Biochemist: The target is a DinB family protein from Deinococcus: MPELLRDSLREVLYGPDGLTGLFSARGEGLLHTLHAFTVQQARTPPAPGLAAPAQVALHLRHTLEFTAAHLSDPHALLTDETDPWTWSPAGESAWRAELVKLAQAGQALYDALYLPLNLEARREAHGAVVFAATRAAVLRARLLILQATPEPPP

The starting binder is a nanobody, numbered sequentially rather than by an antibody scheme: QVQLVESGGGLVQAGGSLRLSCAASGYISSLVQMGWYRQAPGKERELVAGIYIGNGITYYADSVKGRFTISRDNAKNTVYLQMNSLKPEDTAVYYCAAHESVDVVEPYWGQGTQVTVSS

How does it sit?

Structural biologist: All the structures and binding outcomes here are computed, with no measured affinities behind them. The binder's Gln33, His99, Val102 and Val105 gather around the target's Trp85. In CDR3, Asp103 forms a salt bridge with target Arg135 and a backbone hydrogen bond with Ala51. In CDR2, Ile57 lies against target Phe66 and Leu78, while Tyr52 and Tyr59 hydrogen-bond to target His59 and Trp85 respectively. Framework residues Tyr37 and Leu47 meet target Asp83.

Biochemist: Taking that binder as the parent, what is the impact of Ile57 to Arg with Asp103 to Gly?

Structural biologist: Predicted binding strength falls sharply, and no reliable pose emerges. Arginine puts a charge where isoleucine meets the target's hydrophobic Phe66 and Leu78, and glycine cannot make the salt bridge. Either could be responsible.

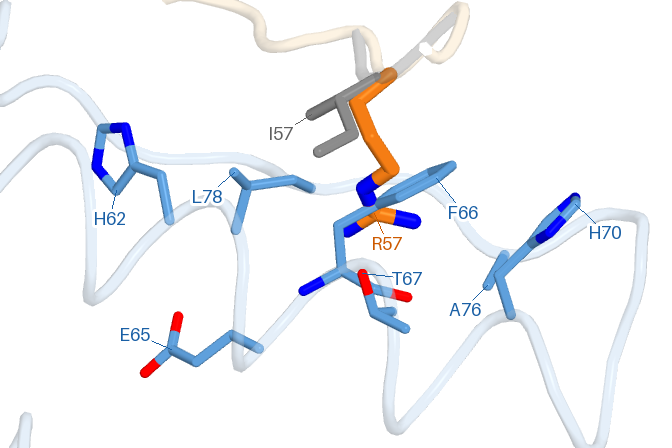
Ile57 to Arg on the parent's pose near target Phe66 and Leu78, with the old side chain gray, the new one orange and target residues blue. Throughout, dashed lines are the polar contacts of just the one model drawn; some don't hold up in repeat predictions, and the text doesn't count them.

Biochemist: Does Asn55 to Tyr with Ile57 to Arg bind more tightly than the parent?

Structural biologist: No, predicted binding is far weaker, again with no dependable pose. The parent's Asn55, in CDR2, has no steady contact to lose, so suspicion falls on the arginine, though tyrosine's bulk may also matter.

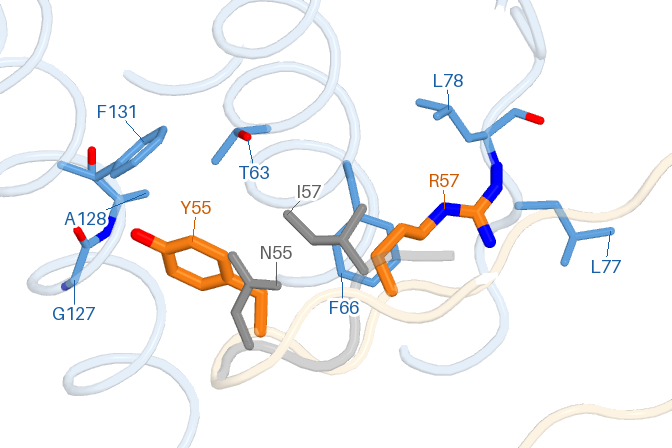
Ile57 to Arg and Asn55 to Tyr, with target Thr63, Phe66 and Leu78.

Biochemist: Does Gly56 to Tyr with Asp103 to Phe bind less well?

Structural biologist: Yes, much less well in the prediction, which cannot place it with confidence. Phenylalanine offers target Arg135 no countercharge. Gly56 makes no stable contact, but replacing a glycine could strain CDR2.

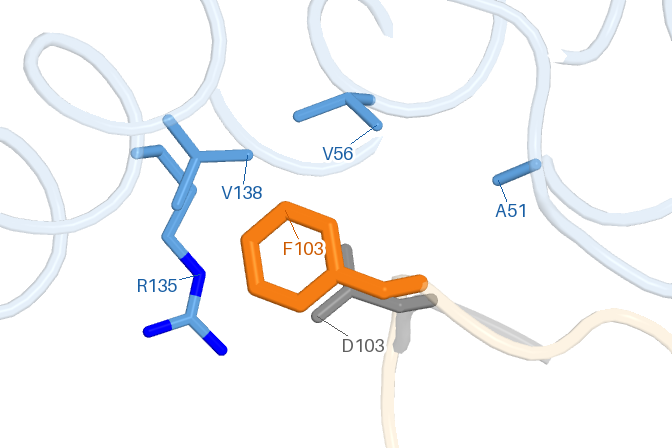
Asp103 to Phe, with target Ala51, Val56, Arg135 and Val138.

Biochemist: Would Val102 to Pro with Val104 to Ile strengthen the grip?

Structural biologist: Yes, it strengthens predicted binding, and this design becomes the parent. Valine at 102 touches target Trp85 and Phe131, whereas proline touches Phe131 and Arg135. Ile104 only grazes the target, as valine does, and the Tyr52 hydrogen bond to target His59 disappears. Proline restricts the backbone and may steady CDR3 beside the salt bridge, but the two substitutions cannot be separated.

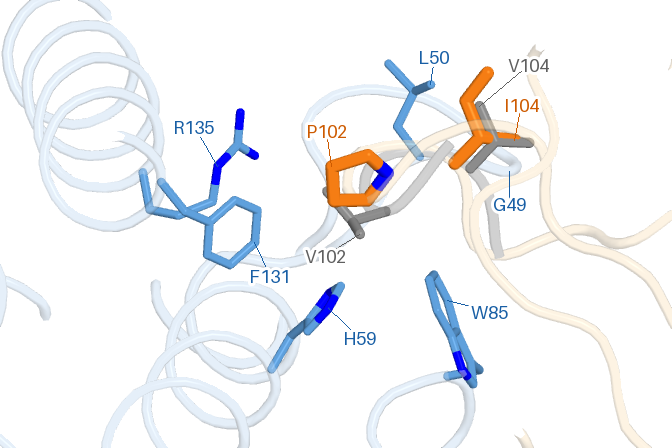
Val102 to Pro and Val104 to Ile, with target Gly49, Leu50, Trp85, Phe131 and Arg135.

Biochemist: Is Gln33 to Thr with Glu100 to Val an improvement on that?

Structural biologist: Yes, a large predicted improvement, so both are carried into the new parent. Thr33, in CDR1, keeps glutamine's packing against target Trp85 and adds a hydrogen bond to it. Elsewhere, Tyr52 gains a hydrogen bond to target His62, and Asn55 settles against target Phe66. A short hydroxyl side chain seems to suit the tryptophan. Position 100 has no steady contact before or after, though removing its charge could help indirectly.

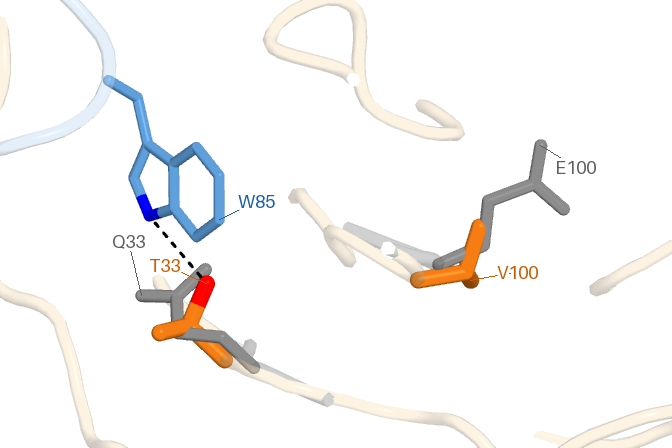
Gln33 to Thr and Glu100 to Val, with target Trp85.

Biochemist: Does Ile57 to Val with His99 to Leu hurt binding?

Structural biologist: Yes, it is predicted to hurt badly, leaving no trustworthy pose. Valine has less reach toward target Phe66 and Leu78, and leucine replaces a flat ring against target Trp85. Both stay capable of hydrophobic packing, so shape may be the problem.

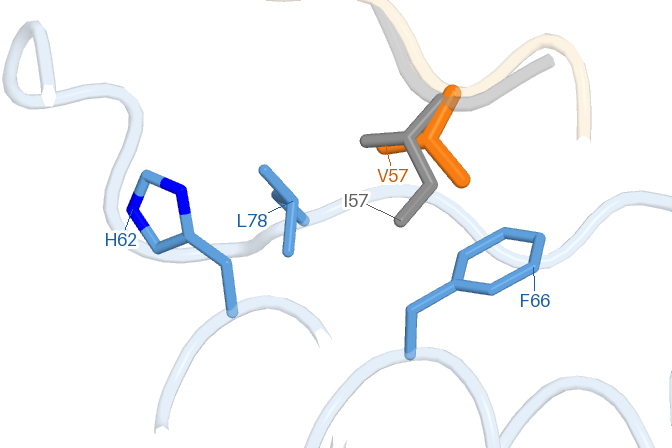
Ile57 to Val on the parent's pose, with target His62, Phe66 and Leu78.

Biochemist: What effect does Val32 to Arg with Asp103 to Gly have?

Structural biologist: Computed binding strength drops steeply, and the pose is uncertain. The parent's Val32, in CDR1, rests against target Trp85, where a long, charged arginine may fit poorly. Glycine again removes the partner of target Arg135.

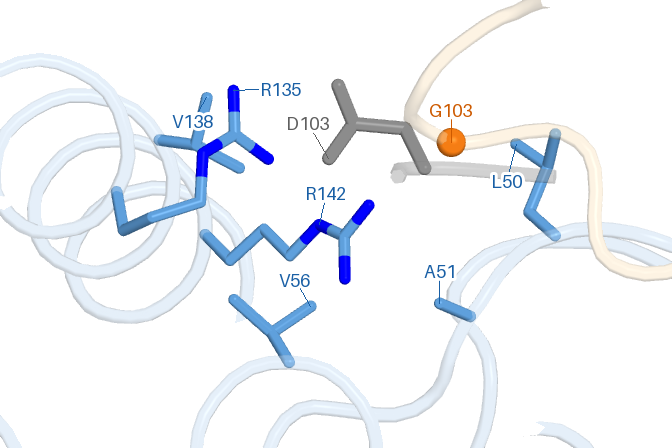
Asp103 to Gly on the parent's pose, with target Ala51, Arg135 and Arg142.

Biochemist: Does Thr33 to Val with Asp103 to Asn bind more tightly?

Structural biologist: No, binding is expected to be far weaker, with no convincing pose. Both substitutions roughly preserve shape, but valine lacks the hydroxyl for target Trp85, and asparagine lacks the charge for target Arg135. That suggests shape alone is insufficient at one or both positions.

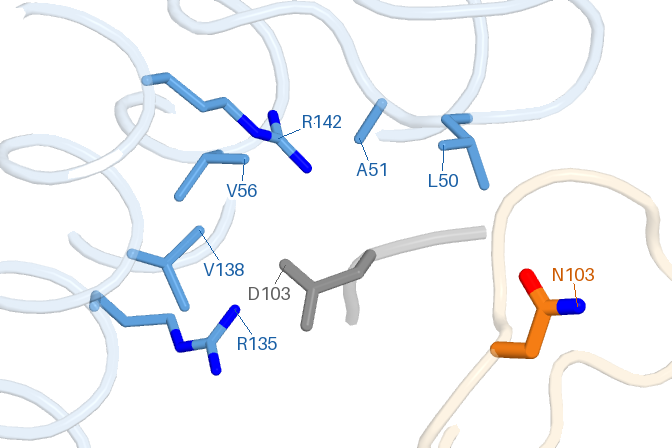
Asp103 to Asn on the parent's pose, with target Ala51, Arg135 and Arg142.

Biochemist: Does Asn55 to Tyr with Ile104 to Thr bind less well?

Structural biologist: Yes, less well by prediction. Tyr55 keeps the contact with target Phe66 and adds Thr63, while Thr104 brushes the same residues as isoleucine. However, the binder's Tyr59 and Tyr60 lose touch with target Glu81, which now has the like-charged binder Asp62 nearby. Glu106 also loses its backbone hydrogen bond to target Gly49. A small shift of the whole binder may outweigh the local gain.

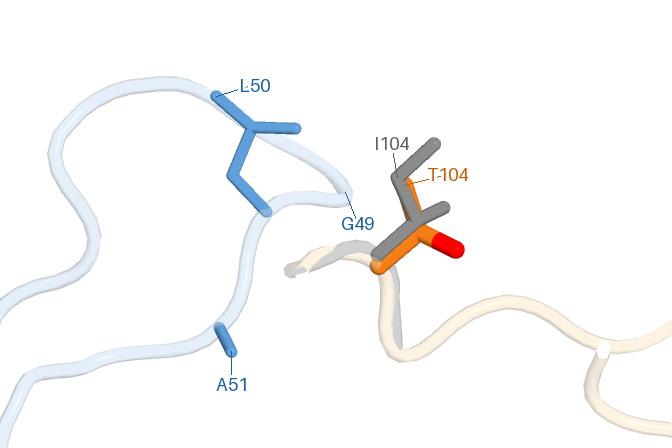
Ile104 to Thr, with target Gly49, Leu50 and Ala51.

Biochemist: Would Thr33 to Met with Pro102 to Glu tighten the grip?

Structural biologist: No, it greatly weakens the modelled grip. Methionine still touches target Trp85 but loses the hydrogen bond. Glu102 keeps only target Phe131 and forms no salt bridge with Arg135, so its charge probably goes unrewarded. The binder's Val105 also leaves target Leu50 and Trp85, and Tyr52 loses its bond to His62.

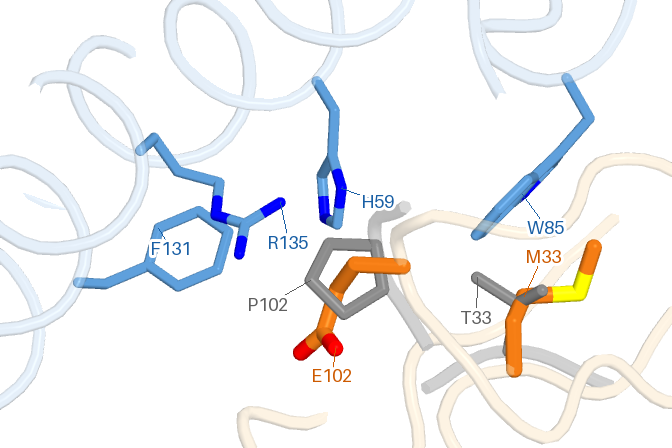
Pro102 to Glu and Thr33 to Met, with target His59, Trp85, Phe131 and Arg135.

Biochemist: Is Tyr59 to Arg with Asp103 to Asn an improvement?

Structural biologist: No, it is a big predicted step backward, without a credible pose. The parent's Tyr59 lies against target Glu81 and Pro84 and hydrogen-bonds to Trp85. Arginine might seem suited to that acidic loop, but it gives up the ring, while asparagine gives up the salt bridge.

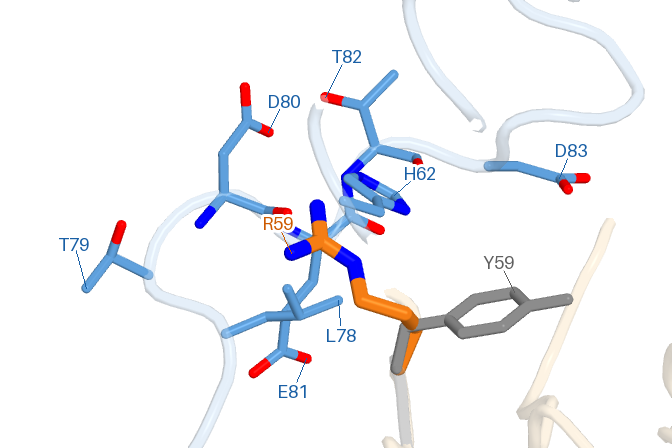
Tyr59 to Arg on the parent's pose, with target Asp80, Glu81 and Asp83.

Biochemist: Does Tyr59 to Phe with Asp103 to Tyr hurt binding?

Structural biologist: Yes, predicted binding suffers greatly. Phe59 packs along target Glu81, Asp83 and Pro84 but cannot hydrogen-bond to Trp85. Tyr103 keeps the backbone bond to target Ala51, touches Val56 and Val138, and hydrogen-bonds to Arg135 in place of the salt bridge. The binder's Pro102, Val105 and Glu106 each lose a contact. The added packing apparently cannot make up for these losses.

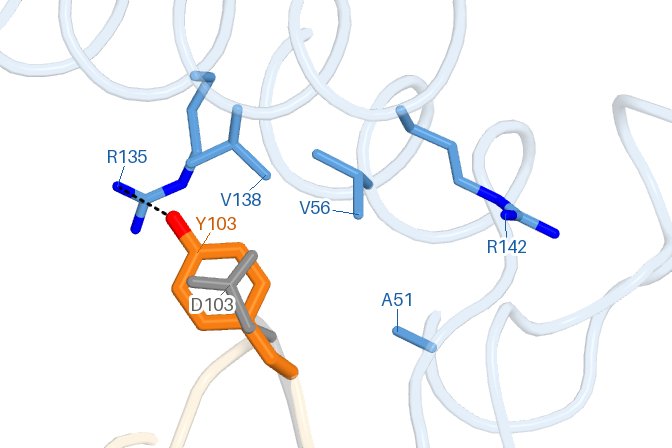
Asp103 to Tyr, with target Ala51, Val56, Arg135 and Val138.

Biochemist: How do His99 to Arg and Pro102 to Val affect binding strength?

Structural biologist: It decreases greatly in the model. Arg99 still lies against target Trp85, but Val102 trades target Phe131 and Arg135 for His59. The binder also loses the Thr33 hydrogen bond to Trp85 and the Asn55 contact with Phe66. A longer side chain at 99, or a looser CDR3, may disturb the fit around the tryptophan.

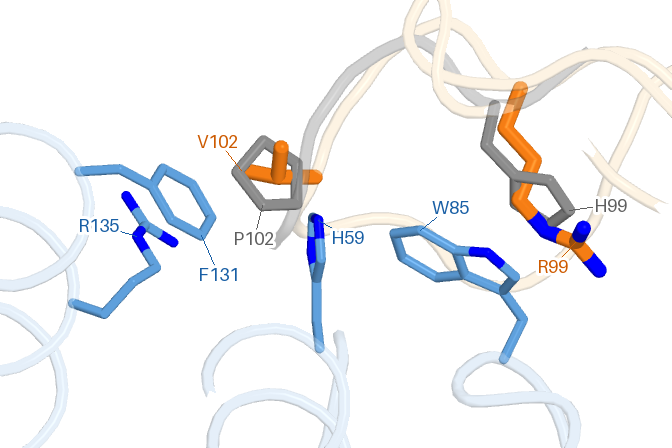
Pro102 to Val and His99 to Arg, with target His59, Trp85, Phe131 and Arg135.

Biochemist: Does Ile57 to Phe with His99 to Ile bind more tightly?

Structural biologist: No, predicted binding is essentially unchanged, and the parent stays. Phe57 leaves target Phe66, keeps Leu78 and reaches His62, Thr79 and Asp80, while the binder's Thr58 gains hydrogen bonds to the Leu78 backbone. Ile99 preserves the packing on target Trp85, so histidine is not indispensable. Lost contacts with target Glu81 and Gly49 may offset the gains.

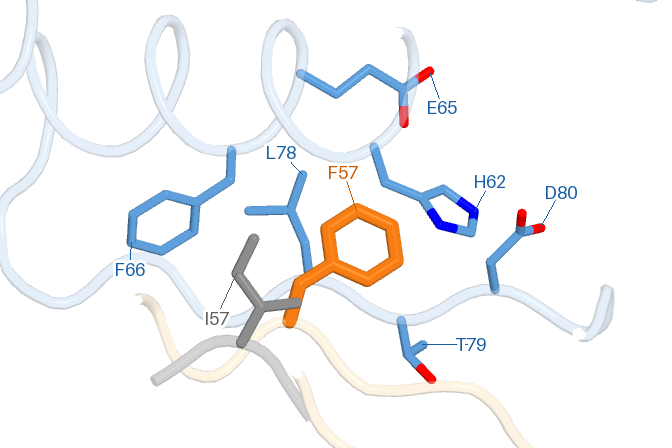
Ile57 to Phe, with target His62, Phe66, Leu78, Thr79 and Asp80.

Biochemist: Does Ile57 to Leu with Tyr59 to Glu bind less well?

Structural biologist: Yes, far less well as computed, and no pose is well defined. Glutamate replaces the tyrosine ring with a negative charge near target Glu81 and Asp83, so repulsion is plausible. Leucine looks milder, though its different branching could alter the fit against target Phe66 and Leu78.

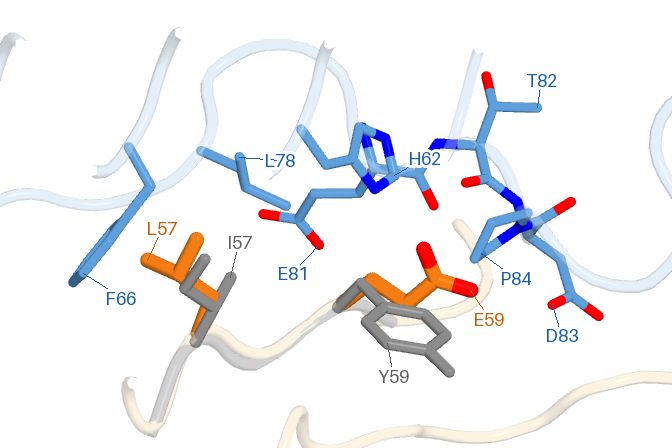
Tyr59 to Glu and Ile57 to Leu on the parent's pose, with target Phe66, Leu78, Glu81 and Asp83.

Biochemist: Would Leu31 to Ile with Pro102 to Val strengthen the grip?

Structural biologist: No, the predicted grip weakens. Position 31, in CDR1, has no steady contact either way. Val102 retains target Phe131 and Arg135 and adds His59, so its own contacts do not explain the decline. Further along CDR3, Val105 loses target Trp85 and Glu106 loses Gly49. That fits proline organizing the loop, although Ile31 could contribute.

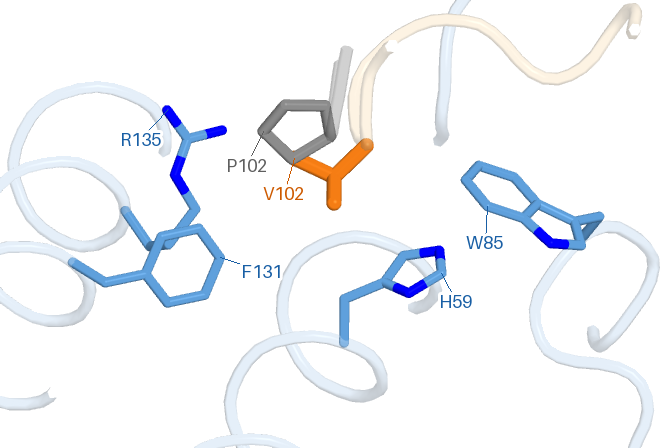
Pro102 to Val, with target His59, Trp85, Phe131 and Arg135.

Biochemist: Which design is best overall?

Structural biologist: The one carrying Gln33 to Thr, Glu100 to Val, Val102 to Pro and Val104 to Ile. It has a confidently modelled interface and is predicted to bind far better than the start: QVQLVESGGGLVQAGGSLRLSCAASGYISSLVTMGWYRQAPGKERELVAGIYIGNGITYYADSVKGRFTISRDNAKNTVYLQMNSLKPEDTAVYYCAAHVSPDIVEPYWGQGTQVTVSS

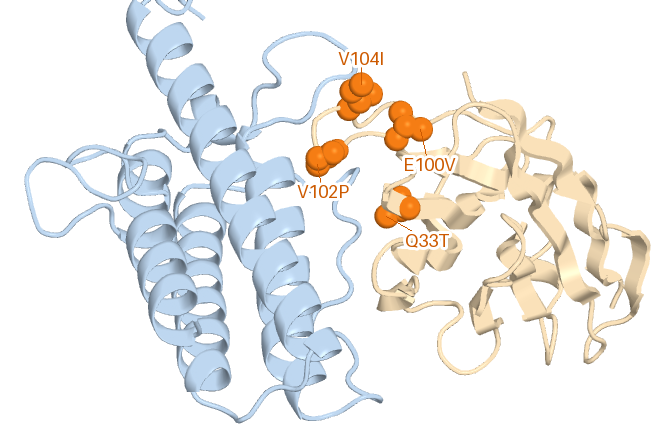
The whole final complex, with the target pale blue, the binder pale orange and side chains that differ from the start as orange spheres.

Biochemist: So what does this target want from a binder?

Structural biologist: The substitutions all come in pairs, so individual preferences are inferences. The predictions favor surrounding target Trp85 with packing from the binder's Val32, His99 and Val105, and hydrogen bonds from Thr33 and Tyr59. In CDR3 they favor proline at 102 against target Phe131, aspartate at 103 for target Arg135, and backbone bonds to target Gly49 and Ala51. Position 57 seems to need a well-fitting hydrophobic side chain by target Leu78, with isoleucine working and phenylalanine tolerated alongside Ile99. The binder's Tyr37 and Leu47 hold target Asp83 in the best design, but are untested.

The predictions argue against replacing Asp103, dropping the hydroxyls at 33 and 59, or introducing charge at 32, 57, 59, 99 or 102. Extra contacts at one position are no guarantee of better predicted binding when others slip away elsewhere.